# Editing a minibinder against a cyclin C-terminal domain-containing protein

The target is a cyclin C-terminal domain-containing protein from Euteleostomi.

Target sequence: MDTLTLARFFCEMSLMEMDLVEERGSLLASACLLLALISKDLGGWCPTLQFHSGYRTSDLAPVVRKLYEMLLAPADDKLRAIRNKYSHKVFFEVASLPLVDADILEKALSQ

Starting binder: MSLVEMFRKAKYTIDVRKEHLKPPTRKQLKKYRKLRRQLRKAEKAGDRRRARKVRKRIRKLQYAYRIVVSKIAGRVHVN

Modelled complex:
């Protein structure tokens, strides 16, 4: 329920990165969803997602790392506008969720 | 909602927004990547002053791009 909204928040943020915006939409969406699943402690990139997306965790990891790095960096007003949108209760306040710990992220990506 | 539905909806979000984006130019991307390399070099060398200068330039370049993306409906080009 709020997992998809978190993934959409990541999707909108990712398009604000010059070198992420050039990624294939399916790859970028998969990376954003994977980060959301890890962040919600809902497991990683399961066989069902691998089958339907065509991507393994190893294909997604570099993009997830770029996204994570971007989310840690100080936000300008354009990024804050997206965060403000996803801080509303209509969007389950997903922008207020703390980013997953870096060690947990790397463990999930390195499987 | 199923995981497959989540993937399809996330992809739809990306696809719709990309339809109205003007992607960064090859020149902009080349500049961005050059600055990222300079930043990594400065950080490895422990040159905090140089790293701050390069980060500022990266933020400026990234912000110019973000103005264009944020004005998808307005269609303002970066110049």
């Amino acid at each position: 329920m709020d997992t998809l909204t978190l993934a959409r928040f990541f999707c909108e943020m990712s398009l604000m990165e010059m070198d992420l915006v050039e990624e294939r939409g399916s790859l970028l969406a998969s990376a954003c969803l994977l980060l959301a699943l890890i962040s919600k402690d809902l497991g990683g990139w399961c066989p069902t997602l691998q089958f339907h997306s065509g991507y393994r965790t190893s294909d997604l990891a570099p993009v997830v790392r770029k996204l994570y790095e971007m989310l840690l960096a100080p936000a300008d007003d354009k990024l804050r506008a997206i965060r403000n949108k996803y801080s509303h209760k209509v969007f389950f306040e997903v922008a207020s969720l703390p980013l997953v710990d870096a060690d947990i992220l790397e463990k999930a990506l390195s499987q | 909602m199923s995981l497959v539905e989540m993937f399809r909806k996330a992809k739809y979000t990306i696809d719709v927004r990309k339809e109205h984006l003007k992607p960064p130019t090859r020149k902009q991307l080349k500049k961005y990547r050059k600055l990222r390399r300079q930043l990594r070099k400065a950080e490895k060398a422990g040159d905090r002053r140089r790293a701050r200068k390069v980060r500022k330039r990266i933020r400026k370049l990234q912000y110019a791009y973000r103005i264009v993306v944020s004005k998808i409906a307005g269609r303002v080009h970066v110049n």

All structures here are computed models, and every binding outcome is a prediction drawn from them, not a measurement.

## 1. K18Y/R36F

The starting binder was the first template. In its first helix, Lys18 lay against target Leu15 and hydrogen-bonded to the backbone of target Val21 and Glu23, while Arg36 formed a salt bridge with target Glu69. The variant scored far below the template. It had no reliable pose, so contacts could not explain the result.

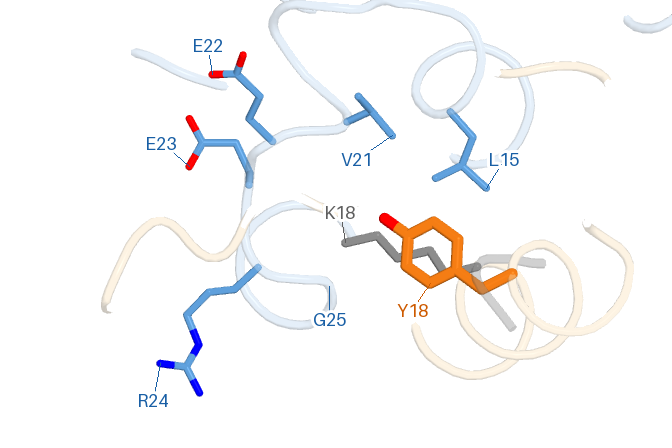
K18Y beside target Leu15, Val21 and Glu23, with the old side chain gray, the new one orange and the target's residues blue. The close-ups each come from a single predicted structure, whose polar contacts are dashed; some don't hold up in repeat predictions, and the text doesn't count them.

## 2. D15N/R33I

Binder Asp15 and Arg33, both in the first helix, only grazed target Gly25 and Asp19, respectively. Predicted affinity was much lower. Neither replacement made a stable contact, and the binder shifted, taking its Leu21 off target Leu15. Why such peripheral edits moved it was unclear.

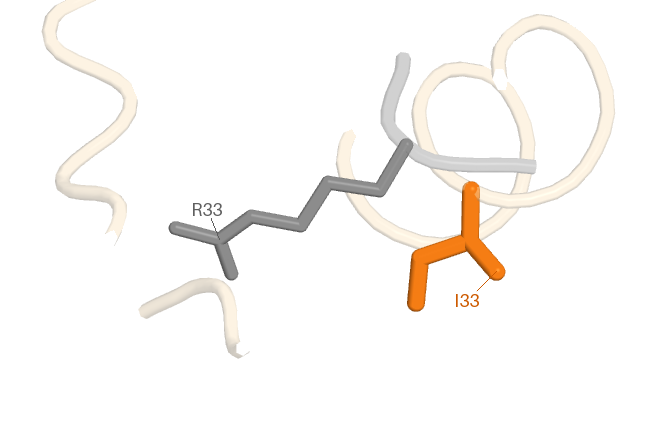
R33I, with the old binder laid onto the new pose and no target residue near enough to draw.

## 3. L21I/S70R

Binder Leu21 rested on target Leu15, and Ser70, in the second helix, on target Lys78. The variant was inferior by the score. Ile21 kept its contact, while Arg70 reached target Leu79 and hydrogen-bonded to the Lys78 backbone. A positive charge beside a lysine may have been unfavorable, though either edit could have been responsible.

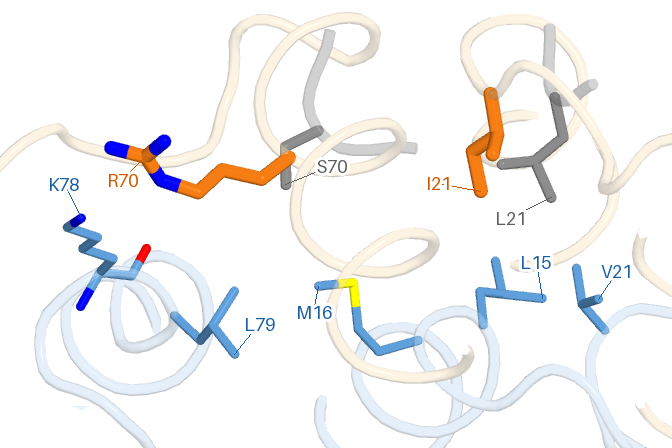
S70R and L21I with target Leu15, Lys78 and Leu79.

## 4. Y32R/Q62N

Binder Tyr32 and Gln62 faced the same target loop from different helices, both hydrogen-bonding to Glu17 and touching Met18. The score was essentially unchanged. Arg32 formed salt bridges with target Glu17 and Asp19; the shorter Asn62 kept its hydrogen bonds but lost its packing. Gains and losses may have cancelled, and the template was retained.

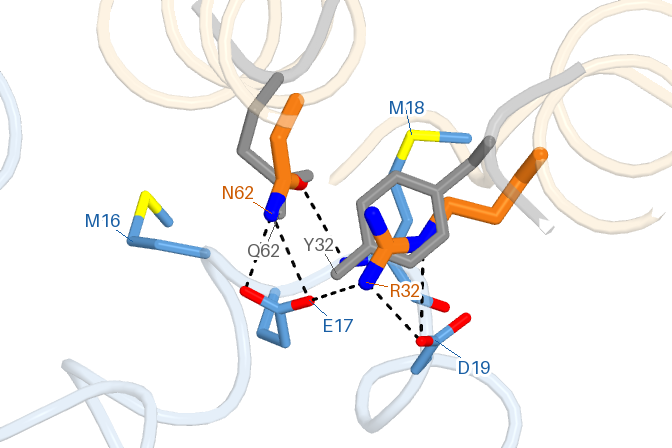
Y32R and Q62N near target Glu17, Met18 and Asp19.

## 5. K18H/L21T

Binder Lys18 and Leu21 both leaned on target Leu15. The modelled interface deteriorated. His18 still touched that leucine but made none of lysine's backbone hydrogen bonds, and the small, polar Thr21 lost steady contact. Both replacements probably lacked the necessary reach.

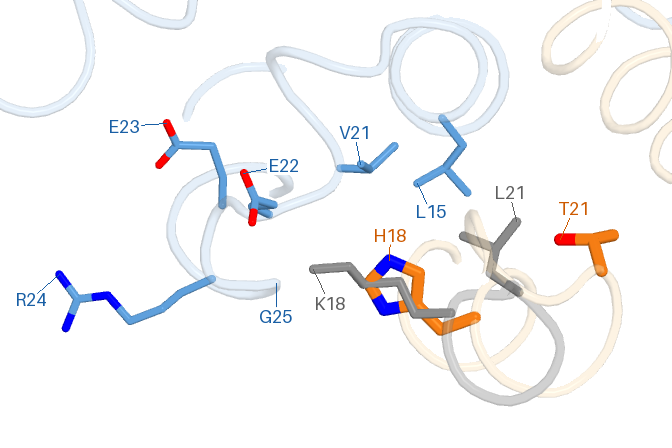
K18H and L21T around target Leu15, Val21 and Glu23.

## 6. K18Y/R66Y

The Lys18 edit was paired with one at Arg66, in the binder's second helix. That arginine formed salt bridges with target Glu17 and Asp76, hydrogen-bonded to the Met16 backbone and lay along Met16, Lys78 and Leu79. Predicted affinity was far lower. Tyr66 only packed against target Met16 and Lys78, while Tyr18 kept the Glu23 backbone bond but not the Val21 bond. Losing the charge between acidic residues was a likely cost.

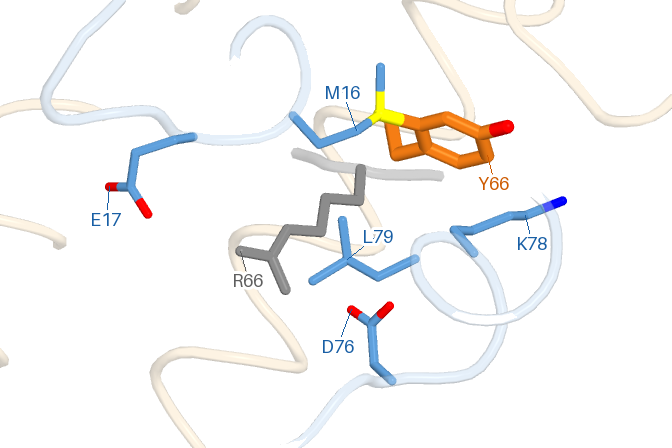
R66Y among target Met16, Glu17, Asp76 and Lys78.

## 7. K18Y/Q62N

Here the binder's Lys18, bonded to the target backbone, changed together with Gln62, which touched target Glu17 and Met18. This variant scored well below the template. Tyr18 bonded to target Val21 but not Glu23, and Asn62 again kept only its hydrogen bonds. Since Q62N had been tolerated alongside Y32R, suspicion fell on Tyr18: a rigid ring probably could not bridge backbone carbonyls as lysine's amino group could.

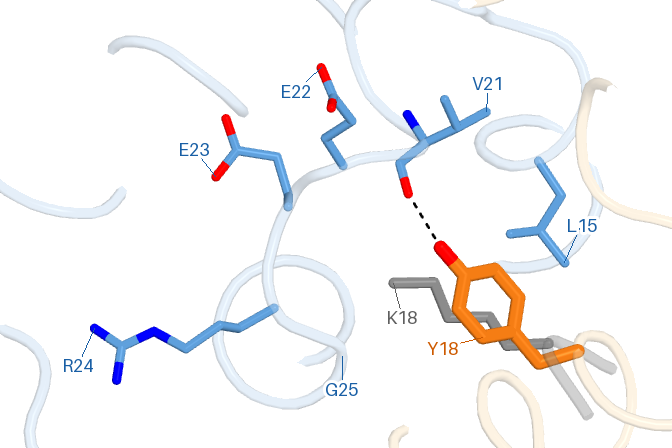
K18Y next to target Leu15, Val21 and Glu23.

## 8. K18H/R66V

These edits removed binder Lys18 from the target backbone at Val21 and Glu23, and Arg66 from between target Glu17 and Asp76. The modelled interface deteriorated sharply. His18 merely brushed target Leu15 and Gly25, and Val66 made only nonpolar contact with target Met16 and Leu79. Neither site kept its polar bonds, which probably explained the drop.

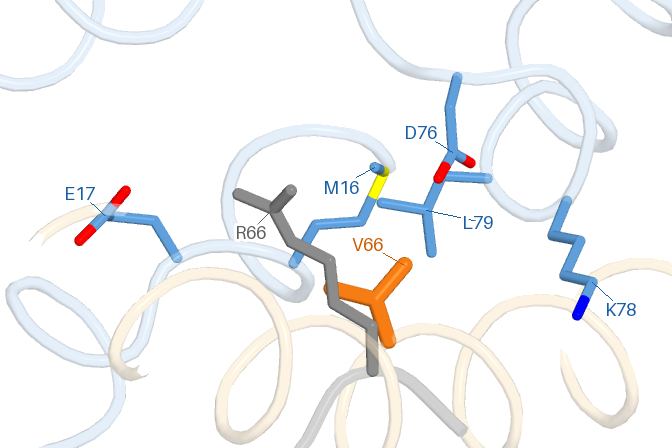
R66V with target Met16, Glu17, Asp76 and Leu79.

## 9. A10P/S70N

Binder Ala10, within the first helix, lightly touched target Leu4, Cys11 and Ala29; Ser70 met target Lys78. The variant was far inferior by the score and had no dependable pose. Proline lacks the amide hydrogen a helix needs and may have distorted this one, although Asn70 could also have contributed.

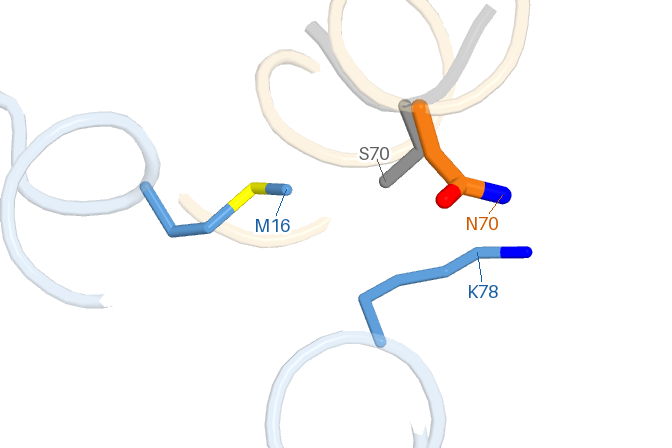
S70N near target Met16 and Lys78.

## 10. L61F/R66F

In the binder's second helix, Leu61 sat against target Met18, and Arg66 paired with target Glu17 and Asp76. Predicted affinity was much lower, and no convincing pose emerged. Phenylalanine could not supply arginine's salt bridges, and crowding at position 61 was another possible cause.

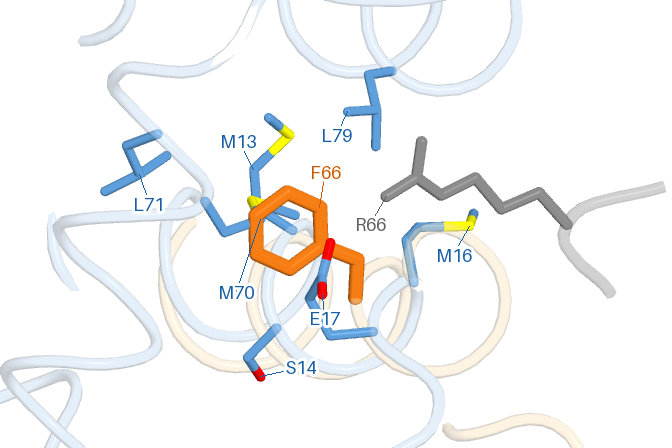
R66F laid onto the earlier design's pose, near target Met16, Glu17 and Leu79.

## 11. Y65S/S70A

Binder Tyr65 covered target Met16, Met18 and Val21 and hydrogen-bonded to the Leu15 backbone, while Ser70 touched target Lys78. The variant scored far below the template, with its placement unresolved. Serine was probably too small to cover the hydrophobic patch, though the edits were not separated.

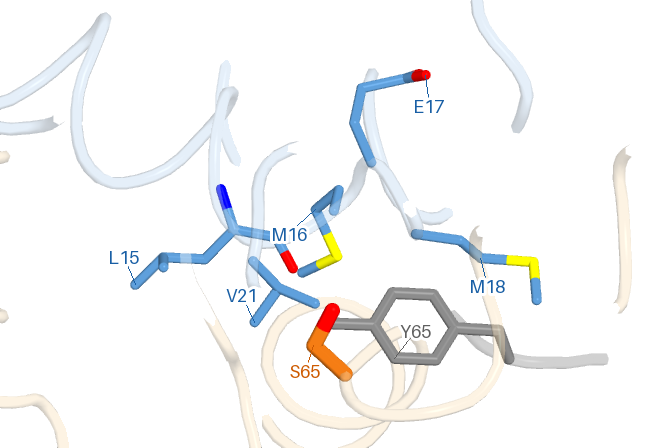
Y65S laid onto the earlier design's pose, by target Leu15, Met16, Met18 and Val21.

## 12. K9Y/R66D

Binder Lys9 touched target Leu4 close to the like-charged Arg8, and Arg66 bridged target Glu17 and Asp76. The modelled interface deteriorated greatly. Tyr9 kept the leucine contact without the charge conflict, but Asp66 put a negative charge near target Asp76. Turning attraction into repulsion probably outweighed any relief at position 9.

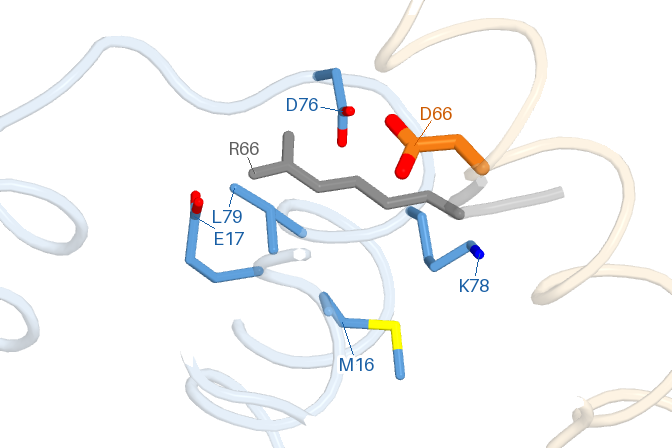
R66D beside target Glu17, Asp76 and Lys78.

## 13. T25V/Y32M

In the binder's first helix, Thr25 had no lasting target contact, whereas Tyr32 hydrogen-bonded to target Glu17 and touched Met18 and Asp19. The variant was superior by the score and became the template. Val25 still made no steady contact, and Met32 touched only target Met18. Elsewhere, binder Leu3 gained target Leu37, Phe7 gained target Ser30, and Arg36 paired with target Asp19. Flexible methionine may have let the helix settle better, but neither edit was tested alone.

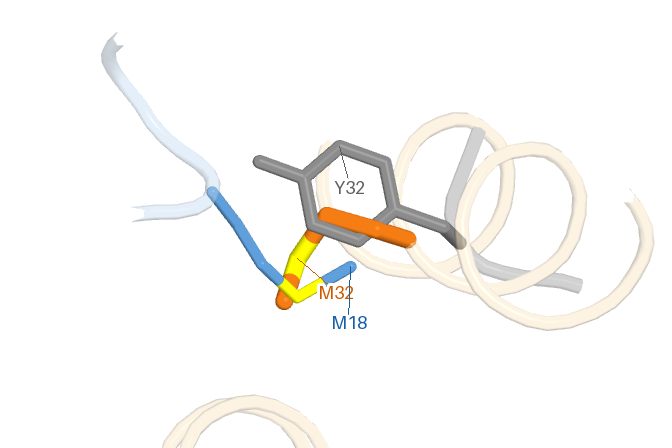
Y32M beside target Met18, with the old binder laid onto the new pose.

## 14. T13V/I14M

In the new template, Thr13 hydrogen-bonded to target Arg8, and Ile14 nestled among target Cys11, Leu15, Gly25, Leu28 and Ala29. Predicted affinity was about the same, so these edits were not kept. Val13 touched the arginine without a hydrogen bond, and Met14 retained the pocket contacts except Ala29. The pocket apparently accepted either hydrophobic shape.

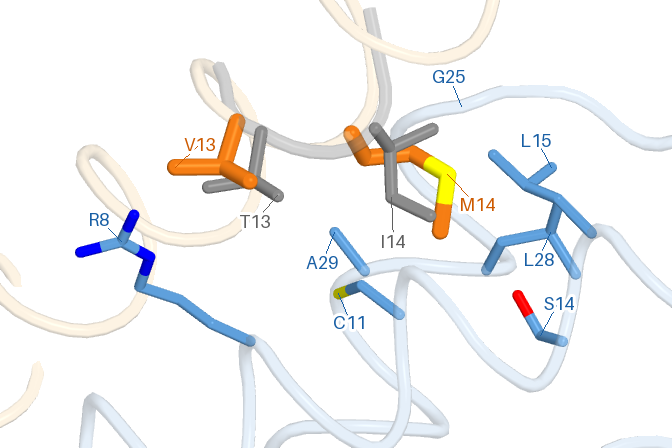
I14M and T13V with target Arg8, Cys11, Leu15 and Leu28.

## 15. Y65L/I67T

Binder Tyr65 spanned target Leu15, Met16, Met18 and Val21, with its hydrogen bond to the Leu15 backbone, and Ile67 rested on target Lys78 and Leu79. The variant was markedly inferior by the score. Leu65 reached only Met18, and Thr67 only Lys78. Together with Y65S, this suggested that position 65 needed tyrosine's breadth and hydroxyl, although the loss at 67 may also have mattered.

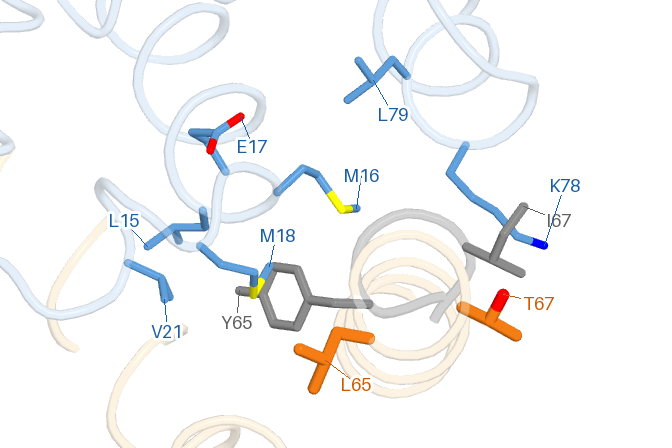
Y65L and I67T with target Leu15, Met18, Lys78 and Leu79.

## 16. R17N/Q28G

In the binder's first helix, Arg17 formed a salt bridge with target Glu12 and touched Leu15, while Gln28 skimmed target Met18. The modelled interface improved, and the variant became the template. Asn17 kept only the Leu15 contact, and Gly28 remained marginal, but binder Val25 and Leu29 now reached target Val21. Smaller side chains may have allowed a better seating, though the contacts did not settle which edit helped.

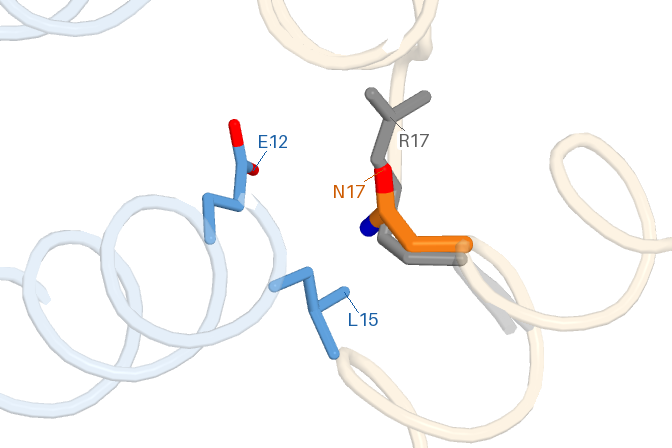
R17N near target Glu12 and Leu15.

## The resulting design

The best design carried T25V/Y32M and R17N/Q28G. It scored far above the starting binder, and its interface was predicted with confidence.

Final binder: MSLVEMFRKAKYTIDVNKEHLKPPVRKGLKKMRKLRRQLRKAEKAGDRRRARKVRKRIRKLQYAYRIVVSKIAGRVHVN

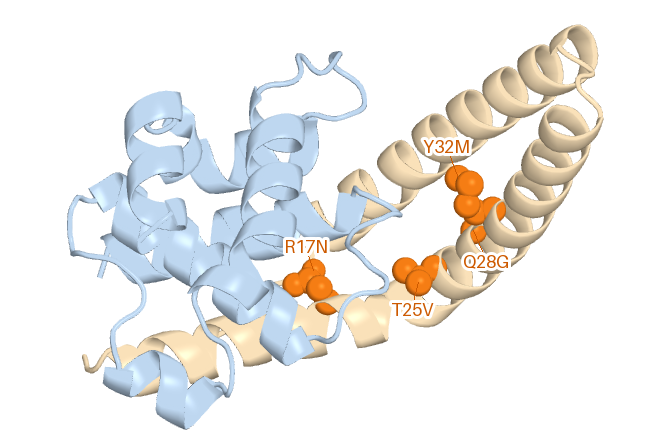
The whole final complex, with the target pale blue, the binder pale orange and side chains that differ from the start as orange spheres.

## What this target wants

The predictions favor nonpolar coverage of target Leu15, Met16, Met18 and Val21, with well-placed polar bonds around it. On the binder, they favor lysine at 18 to bond with the target backbone, tyrosine at 65 to span the patch, and arginine at 66 to pair with target Glu17. Every variant replacing one of these scored below its template, though always with a second edit present.

The models also favor a hydrophobic side chain at 14, either isoleucine or methionine, and leucine at 21. Binder Leu3, Met6 and Phe7 extended the interface along the target's helices but were never varied. Valine at 25 with methionine at 32, and asparagine at 17 with glycine at 28, were favored as pairs.

The predictions argue against rings at 18, smaller residues at 65, neutral or acidic residues at 66, and probably proline within the first helix. They do not reward every polar bond: both improvements gave one up, while the salt bridges added by Arg32 came with no net gain.